# Side-chain replacements in a minibinder against biotin carboxyl carrier protein

The target was the biotin carboxyl carrier protein of acetyl-CoA carboxylase from Planctomycetota.

Target sequence: MDLIEKVKNLILLMNENGLAEMEVEEESTKIRLKRNSQDAIQTSIHLPDVKSSLPESPTQYLTSQSESNISEVVAPMVGTFYTSAPGAEPYVAVGDEVGEETVVCIIEAMKIMNEVKAETKGKIVEILVENGTAVEYGQPLFSVEASEE

Starting binder sequence: SSSEEVKRLVEELPEDYRELYEEIYEILKRGEVTEEALERIKERMKKLEDYESIELIFKILSKLRELMESKENKQFVFRIWIFWMKLKNQ

Predicted starting complex, target first:
Amino acid sequence: MDLIEKVKNLILLMNENGLAEMEVEEESTKIRLKRNSQDAIQTSIHLPDVKSSLPESPTQYLTSQSESNISEVVAPMVGTFYTSAPGAEPYVAVGDEVGEETVVCIIEAMKIMNEVKAETKGKIVEILVENGTAVEYGQPLFSVEASEE
Amino acid sequence: SSSEEVKRLVEELPEDYRELYEEIYEILKRGEVTEEALERIKERMKKLEDYESIELIFKILSKLRELMESKENKQFVFRIWIFWMKLKNQ
């Protein structure tokens, strides 16, 4: 079950039972929810572009903030991750701007080099895999802060 | 200026390593990137022990922009590089 779906279900239970606070722990994941009946007073803090200033409920607040402006570049195949072509500088570093056609890395499979394109526009925030390590299909390789649009 | 940098880097190579570079260069130039050529290069690499000079060969190859536009040439150089990475890590 997706974490977001779990949170939504817990909020429904919390509302149905009139609970002020709920905490659930499952394996390595801990979710704590607290109803802030008094926090409406503190929403007057002036923060432009702060997501918490939205009129949405605390439930949507958590959901919205966890996934807004970050895209991931994922591995299109199983293989070995490399940051550069042989003898060359890395394709990208943290802080670099990329476009949809920008090559960001190589994945080697069965002795064949496969250039991976970002397929999104934005700025590299994090490189999630070390050079020379194995990756799985769909494994996140880079975090990209998306450009508007 | 890129041509001048390549010439300068090639002059830094010890003789055995320059010969290896030149053989790779001719393979790429002729477009004869065959399995036989690959195995020949691998065997020559096994006999060479100066890993810094081999790294310099790859640096030089990366600067050969016209030859490296070819997908087949890129794949050939990449396969040599993977072999060298394994050899270096033994």
């Amino acid at each position: 079950m997706d974490l977001i779906e779990k949170v939504k279900n817990l909020i429904l239970l919390m509302n149905e039972n009139g609970l002020a606070e709920m905490e659930v722990e499952e394996e390595s994941t801990k979710i704590r929810l607290k109803r802030n009946s008094q926090d409406a007073i503190q929403t007057s803090i002036h923060l432009p572009d702060v997501k918490s200033s939205l009129p949405e409920s605390p439930t949507q607040y958590l959901t919205s903030q966890s996934e807004s402006n970050i895209s991931e570049v994922v591995a299109p195949m199983v293989g070995t991750f490399y940051t550069s072509a042989p003898g060359a500088e890395p394709y990208v570093a943290v802080g670099d701007e990329v476009g949809e056609e920008t090559v960001v890395c190589i994945i080697e499979a069965m002795k064949i080099m496969n250039e991976v394109k970002a397929e999104t526009k934005g700025k590299i925030v994090e490189i999630l895999v070390e050079n020379g390590t194995a990756v799985e299909y769909g494994q996140p390789l880079f975090s990209v802060e998306a450009s508007e649009e | 200026s890129s041509s001048e940098e390549v010439k300068r880097l090639v002059e830094e190579l010890p003789e055995d390593y320059r010969e290896l570079y030149e053989e790779i260069y001719e393979i790429l130039k002729r477009g004869e990137v065959t399995e036989e050529a690959l195995e020949r290069i691998k065997e020559r690499m096994k006999k060479l022990e100066d890993y810094e000079s081999i790294e310099l060969i790859f640096k030089i190859l990366s600067k050969l922009r016209e030859l490296m536009e070819s997908k087949e040439n890129k794949q050939f150089v990449f396969r040599i590089w993977i072999f060298w990475m394994k050899l270096k890590n033994q």

All structures and outcomes described here were computed from models of the binding interface rather than measured.

## Methionine in place of Arg79

Methionine in place of the binder's Arg79, on helix 6, left predicted binding about the same. Both side chains only grazed the target's Lys111, which suggests that the charge mattered little. The binder's Gln75 gained a hydrogen bond to the Lys111 backbone but stopped packing against target Met113. The starting design remained the running best.

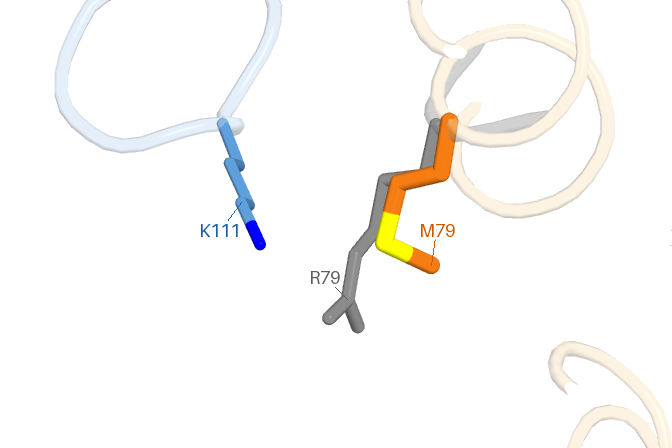
Methionine in place of Arg79 near target Lys111, with the old side chain gray, the new one orange and the target blue. In every panel, a dashed line is a polar contact in that particular model; the discussion ignores those that don't recur across predictions.

## Aspartate in place of Lys86

Aspartate in place of the binder's Lys86 was predicted to strengthen binding greatly. The lysine, on helix 6, had made no lasting contact, whereas the aspartate formed a salt bridge with target Lys111. Reversing the charge probably gave that lysine an attractive neighbor instead of a repulsive one. This mutant became the running best.

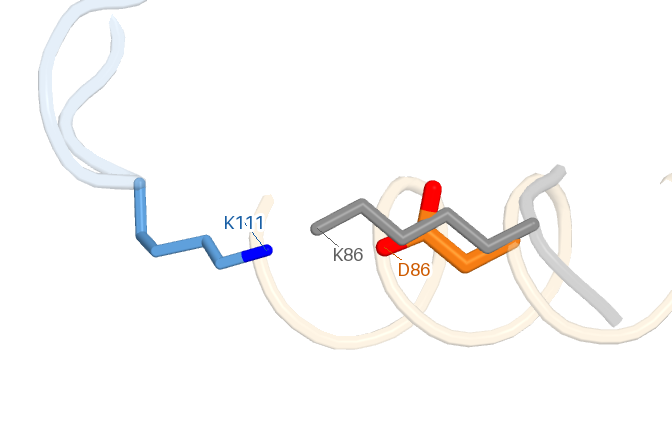
Aspartate in place of Lys86, shown with target Lys111.

## Tryptophan in place of Phe78, glutamate in place of Arg79

With tryptophan in place of Phe78 and glutamate in place of Arg79, the binder came out behind in the prediction. Like phenylalanine, tryptophan reached from helix 6 to the target's Tyr82, Pro86, Ile106, Glu108 and Met113, while glutamate merely brushed Lys111. Binder Gln75 lost its packing against Met113. The larger ring may have fitted less well, but neither replacement was tested alone, and neither was kept.

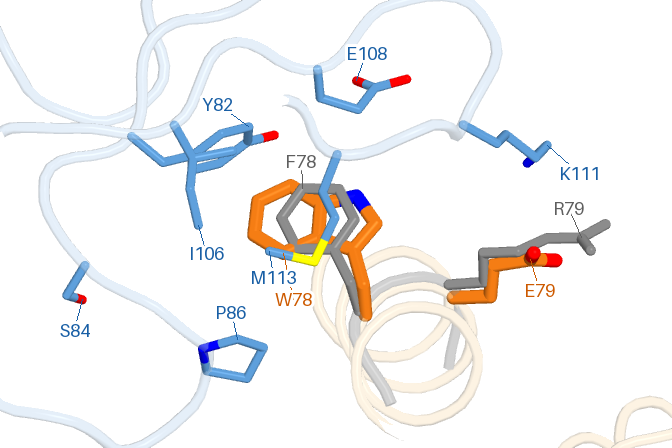
Tryptophan in place of Phe78 and glutamate in place of Arg79, with target residues including Tyr82, Ile106, Lys111 and Met113.

## Alanine in place of Phe78

Alanine in place of the binder's Phe78 was predicted to weaken binding severely. The mutant could not be placed reliably on the target, so its contacts were unknown. A methyl group presumably could not cover the largely nonpolar patch around target Tyr82, Ile106 and Met113 as the ring had.

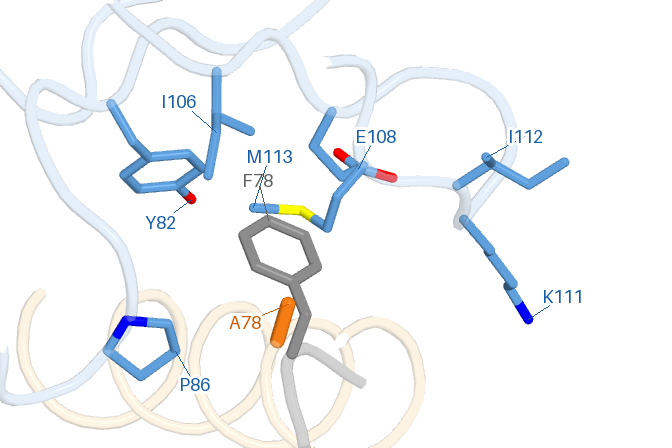
Alanine in place of Phe78, with target residues including Tyr82, Pro86, Ile106 and Met113.

## Tyrosine in place of Lys74

The mutant with tyrosine in place of Lys74 came out far behind in the prediction. This helix 6 lysine had rested against target Met113 and formed a salt bridge with Glu115. With tyrosine, no dependable bound arrangement emerged, plausibly because a bulky neutral ring could not supply the charge pairing.

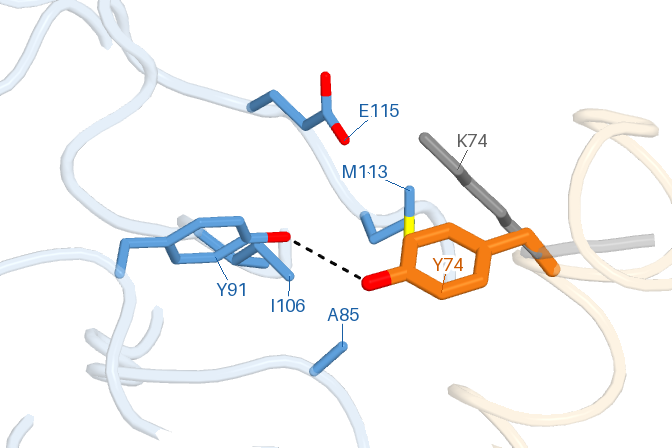
Tyrosine in place of Lys74, with target residues including Met113 and Glu115.

## Valine in place of Phe78

Valine in place of the binder's Phe78 weakened predicted binding sharply and left the binder's position uncertain. Hydrophobic character alone was apparently insufficient: a short, branched side chain probably could not span the target surface from Pro86 to Met113 as phenylalanine had.

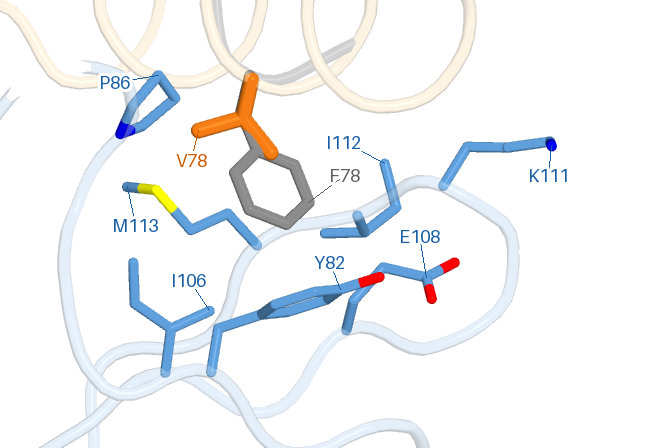
Valine in place of Phe78, overlaid on the earlier design's pose, with target residues including Tyr82, Pro86 and Met113.

## Alanine in place of Ser62, asparagine in place of Gln75

Alanine in place of Ser62, together with asparagine in place of Gln75, put the binder far behind in the prediction. On helix 4, alanine still touched target Gly87 but lost the serine's hydrogen bond to that backbone and its contact with Ala88. On helix 6, the shorter asparagine lay against target Ile112, giving up both the packing and the backbone hydrogen bond at Met113. Binder Met85 gained contact with target Tyr82. Either lost hydrogen bond could have contributed, and this mutant alone could not separate them.

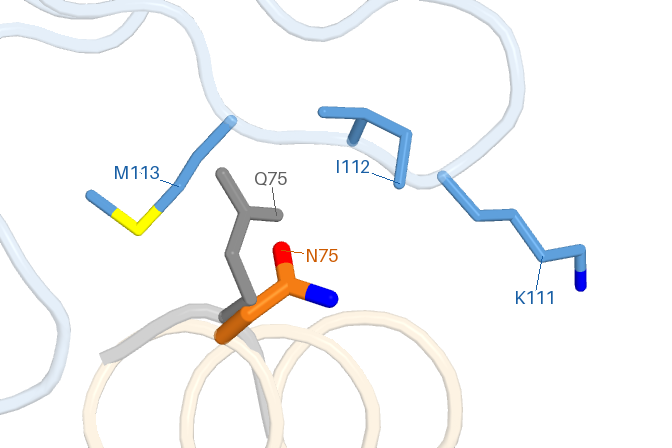
Asparagine in place of Gln75, with target Lys111, Ile112 and Met113.

## Leucine in place of Ser62, asparagine in place of Lys74

Leucine in place of the binder's Ser62 and asparagine in place of its Lys74 were predicted to weaken binding greatly. The model gave no trustworthy complex. Leucine may have crowded the target loop at Gly87 and Ala88, and neutral asparagine could not form a salt bridge with Glu115, but their shares of the loss were unresolved.

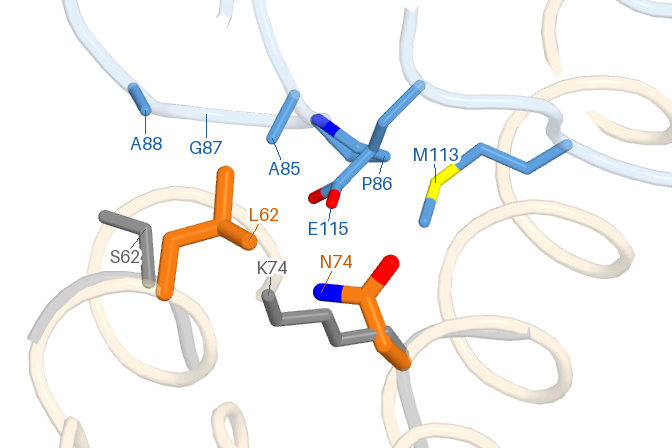
Leucine in place of Ser62 and asparagine in place of Lys74, overlaid on the earlier pose, with target residues including Gly87, Ala88 and Glu115.

## Serine in place of Phe78, histidine in place of Arg79

A binder carrying serine in place of Phe78 and histidine in place of Arg79 fell far behind in the prediction. Its placement on the target was unreliable. Losing the phenyl ring seemed the likelier cause, since alanine and valine there had also done badly and Arg79 had tolerated methionine, although histidine could have contributed.

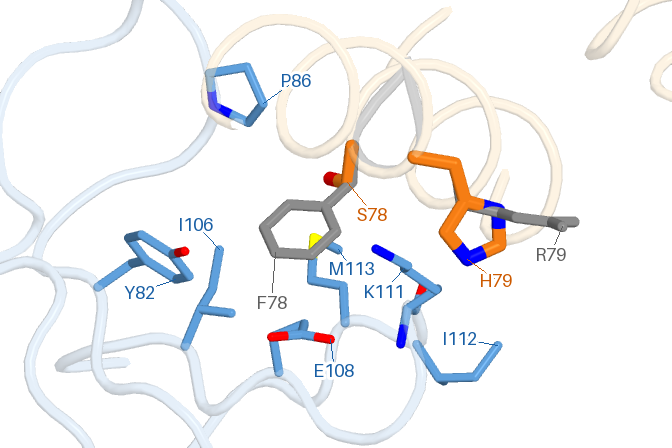
Serine in place of Phe78 and histidine in place of Arg79, overlaid on the earlier pose, with target residues including Tyr82, Lys111 and Met113.

## Methionine in place of Lys74, glutamine in place of Ile82

Methionine in place of the binder's Lys74, with glutamine in place of its Ile82, weakened predicted binding heavily. No convincing binding mode was found. Methionine lacked the charge to pair with target Glu115, while glutamine put a polar group where isoleucine had packed from helix 6 against target Tyr82, Glu108 and Lys111. Either change might have been responsible.

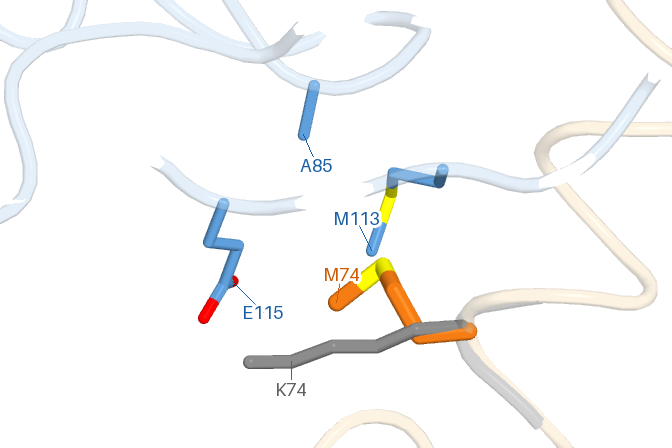
Methionine in place of Lys74, overlaid on the earlier pose, with target Ala85, Met113 and Glu115.

## Aspartate in place of Glu55, leucine in place of Ile82

With aspartate in place of Glu55 and leucine in place of Ile82, the binder came out ahead in the prediction. Position 55, on helix 4, made no persistent contact either way. Leucine kept the same target partners, Tyr82, Glu108 and Lys111, and binder Gln75 lost its packing against target Met113. Leucine's different branching may have fitted better, but the contacts did not explain the gain. Both replacements joined Asp86 in the running best.

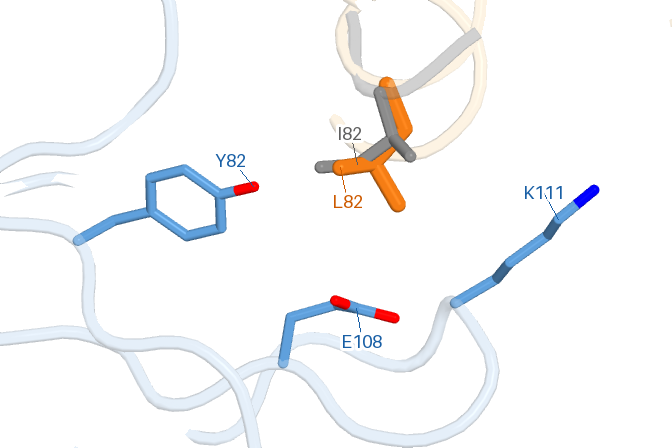
Leucine in place of the binder's Ile82, with target Tyr82, Glu108 and Lys111.

## Isoleucine in place of Ser62

Isoleucine in place of the binder's Ser62 was predicted to weaken binding drastically, with no reliable bound position. Serine had sat close against target Gly87 and Ala88, hydrogen bonding to the glycine backbone. That close approach probably left too little room for a bulky, branched side chain.

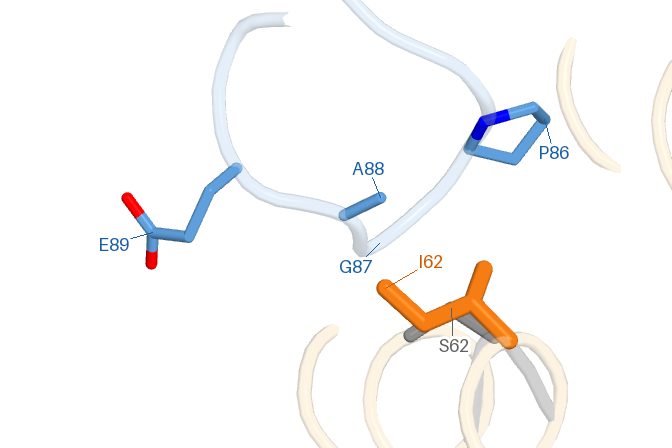
Isoleucine in place of Ser62, overlaid on the earlier pose, with target Pro86, Gly87, Ala88 and Glu89.

## Alanine in place of Glu11 and Ser62

Alanine in place of both Glu11 and Ser62 left the binder about level in the prediction, and the running best stood. Position 11, on helix 1, had no regular target partner. Ala62 lost the hydrogen bond but still packed against target Gly87 and Ala88. Small size thus seemed more important than the hydroxyl, which pointed to asparagine at binder position 75 as the likelier problem in the earlier Ala62 mutant.

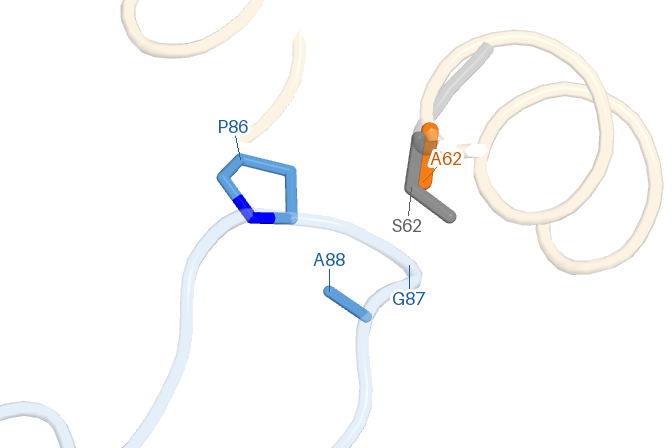
Alanine in place of Ser62, with target Pro86, Gly87 and Ala88.

## Glutamine in place of Lys71, arginine in place of Lys74

Glutamine in place of the binder's Lys71 and arginine in place of its Lys74 were predicted to strengthen binding. Position 71, also on helix 6, made no sustained contact before or after, and arginine preserved the salt bridge with target Glu115. Binder Gln75 regained its packing against target Met113 while losing contact with Ile112 and a hydrogen bond to the Lys111 backbone. Arginine's longer reach may have suited the bridge, though its effect was not isolated. Both replacements entered the running best.

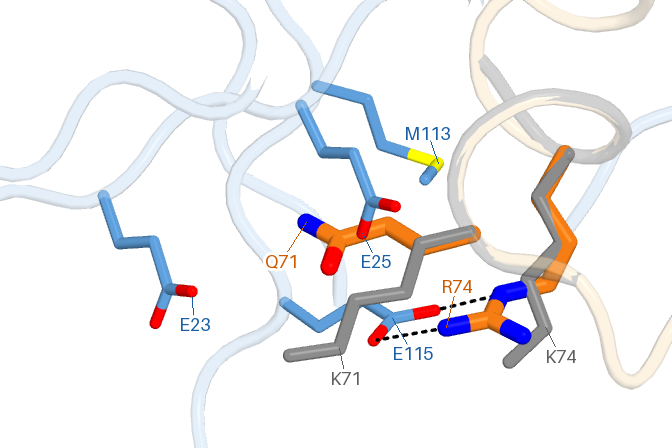
Arginine in place of Lys74 and glutamine in place of Lys71, with the old binder overlaid on the new pose and target Glu23, Glu25, Met113 and Glu115 drawn.

## Glutamate in place of Lys7

Glutamate in place of the binder's Lys7 made no clear difference to predicted binding. Neither residue engaged the target from helix 1, so this charge reversal presumably had no partner to act on. It was not carried forward.

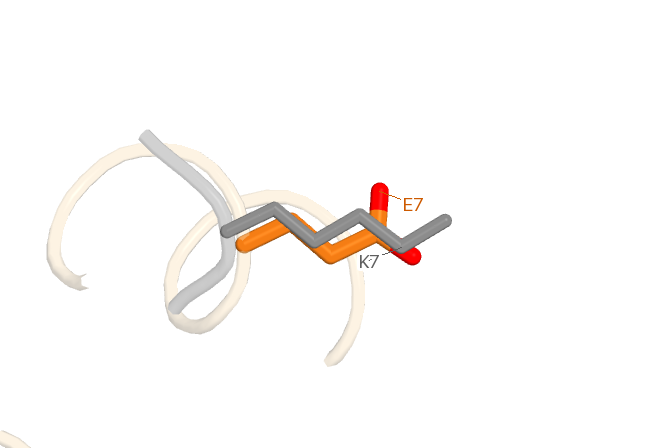
Glutamate in place of Lys7, with no target residue near enough to draw.

## Tyrosine in place of Ser3, asparagine in place of Leu64

The mutant with tyrosine in place of Ser3 and asparagine in place of Leu64 came out behind in the prediction. Neither binder site, on helix 1 and in a loop respectively, touched the target consistently before or after. The contacts did not account for the decline.

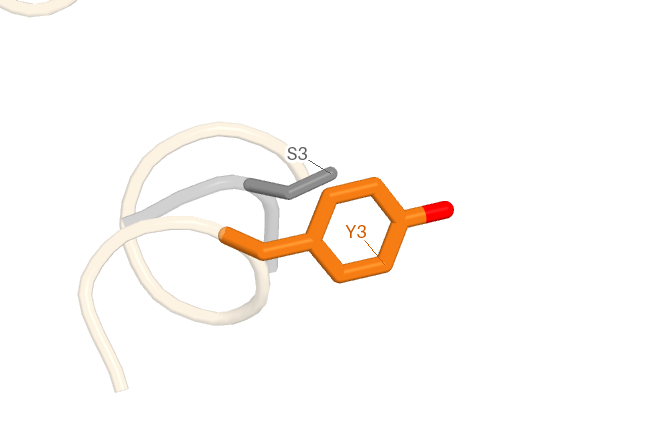
Tyrosine in place of Ser3, with no target residue within drawing range.

## Tyrosine in place of Ser3, glutamine in place of Met85

Tyrosine in place of the binder's Ser3, paired with glutamine in place of Met85 on helix 6, was predicted to weaken binding. Neither position held a lasting target contact in the running best or the mutant, leaving the result unexplained. Tyr3 was shared with the previous mutant but was never tested alone.

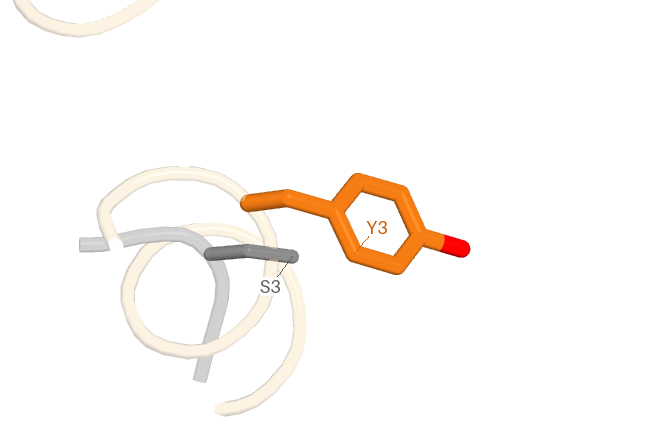
Tyrosine in place of Ser3 in this mutant, with no target residue close enough to show.

## The overall best and what the target favors

The best design carried Asp55, Gln71, Arg74, Leu82 and Asp86, and came out far ahead of the start in the prediction, with a confidently modelled interface.

Final binder sequence: SSSEEVKRLVEELPEDYRELYEEIYEILKRGEVTEEALERIKERMKKLEDYESIDLIFKILSKLRELMESQENRQFVFRIWLFWMDLKNQ

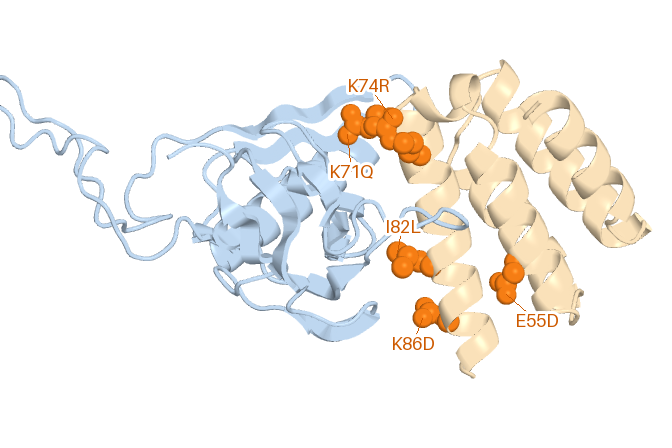
The final complex, with the target pale blue, the binder pale orange and side chains that differ from the start as orange spheres.

The predictions favored phenylalanine at binder position 78, covering target Tyr82, Pro86, Ile106, Glu108 and Met113. Around it, the binder's Phe58, Val77 and Trp81 lay against target Pro86, with Trp81 also meeting Tyr82, although these positions were never varied. Position 74 did best with a positive side chain facing target Glu115, position 75 with a glutamine reaching the Met113 backbone, and position 62 with a small residue beside Gly87.

An aliphatic side chain appeared to suit binder position 82, where leucine finally rested against target Glu108 and Lys111. Like Arg74, it arrived with a second replacement and could not take sole credit. Aspartate at binder position 86 gave the only large predicted gain, which argued for negative charge near target Lys111, though its salt bridge was not among the final design's contacts.

The predictions disfavored shrinking the binder's Phe78, removing the charge at 74 and adding bulk at 62. On the less direct evidence of paired replacements, they also argued against tryptophan at 78, a shorter side chain at 75 and a polar one at 82.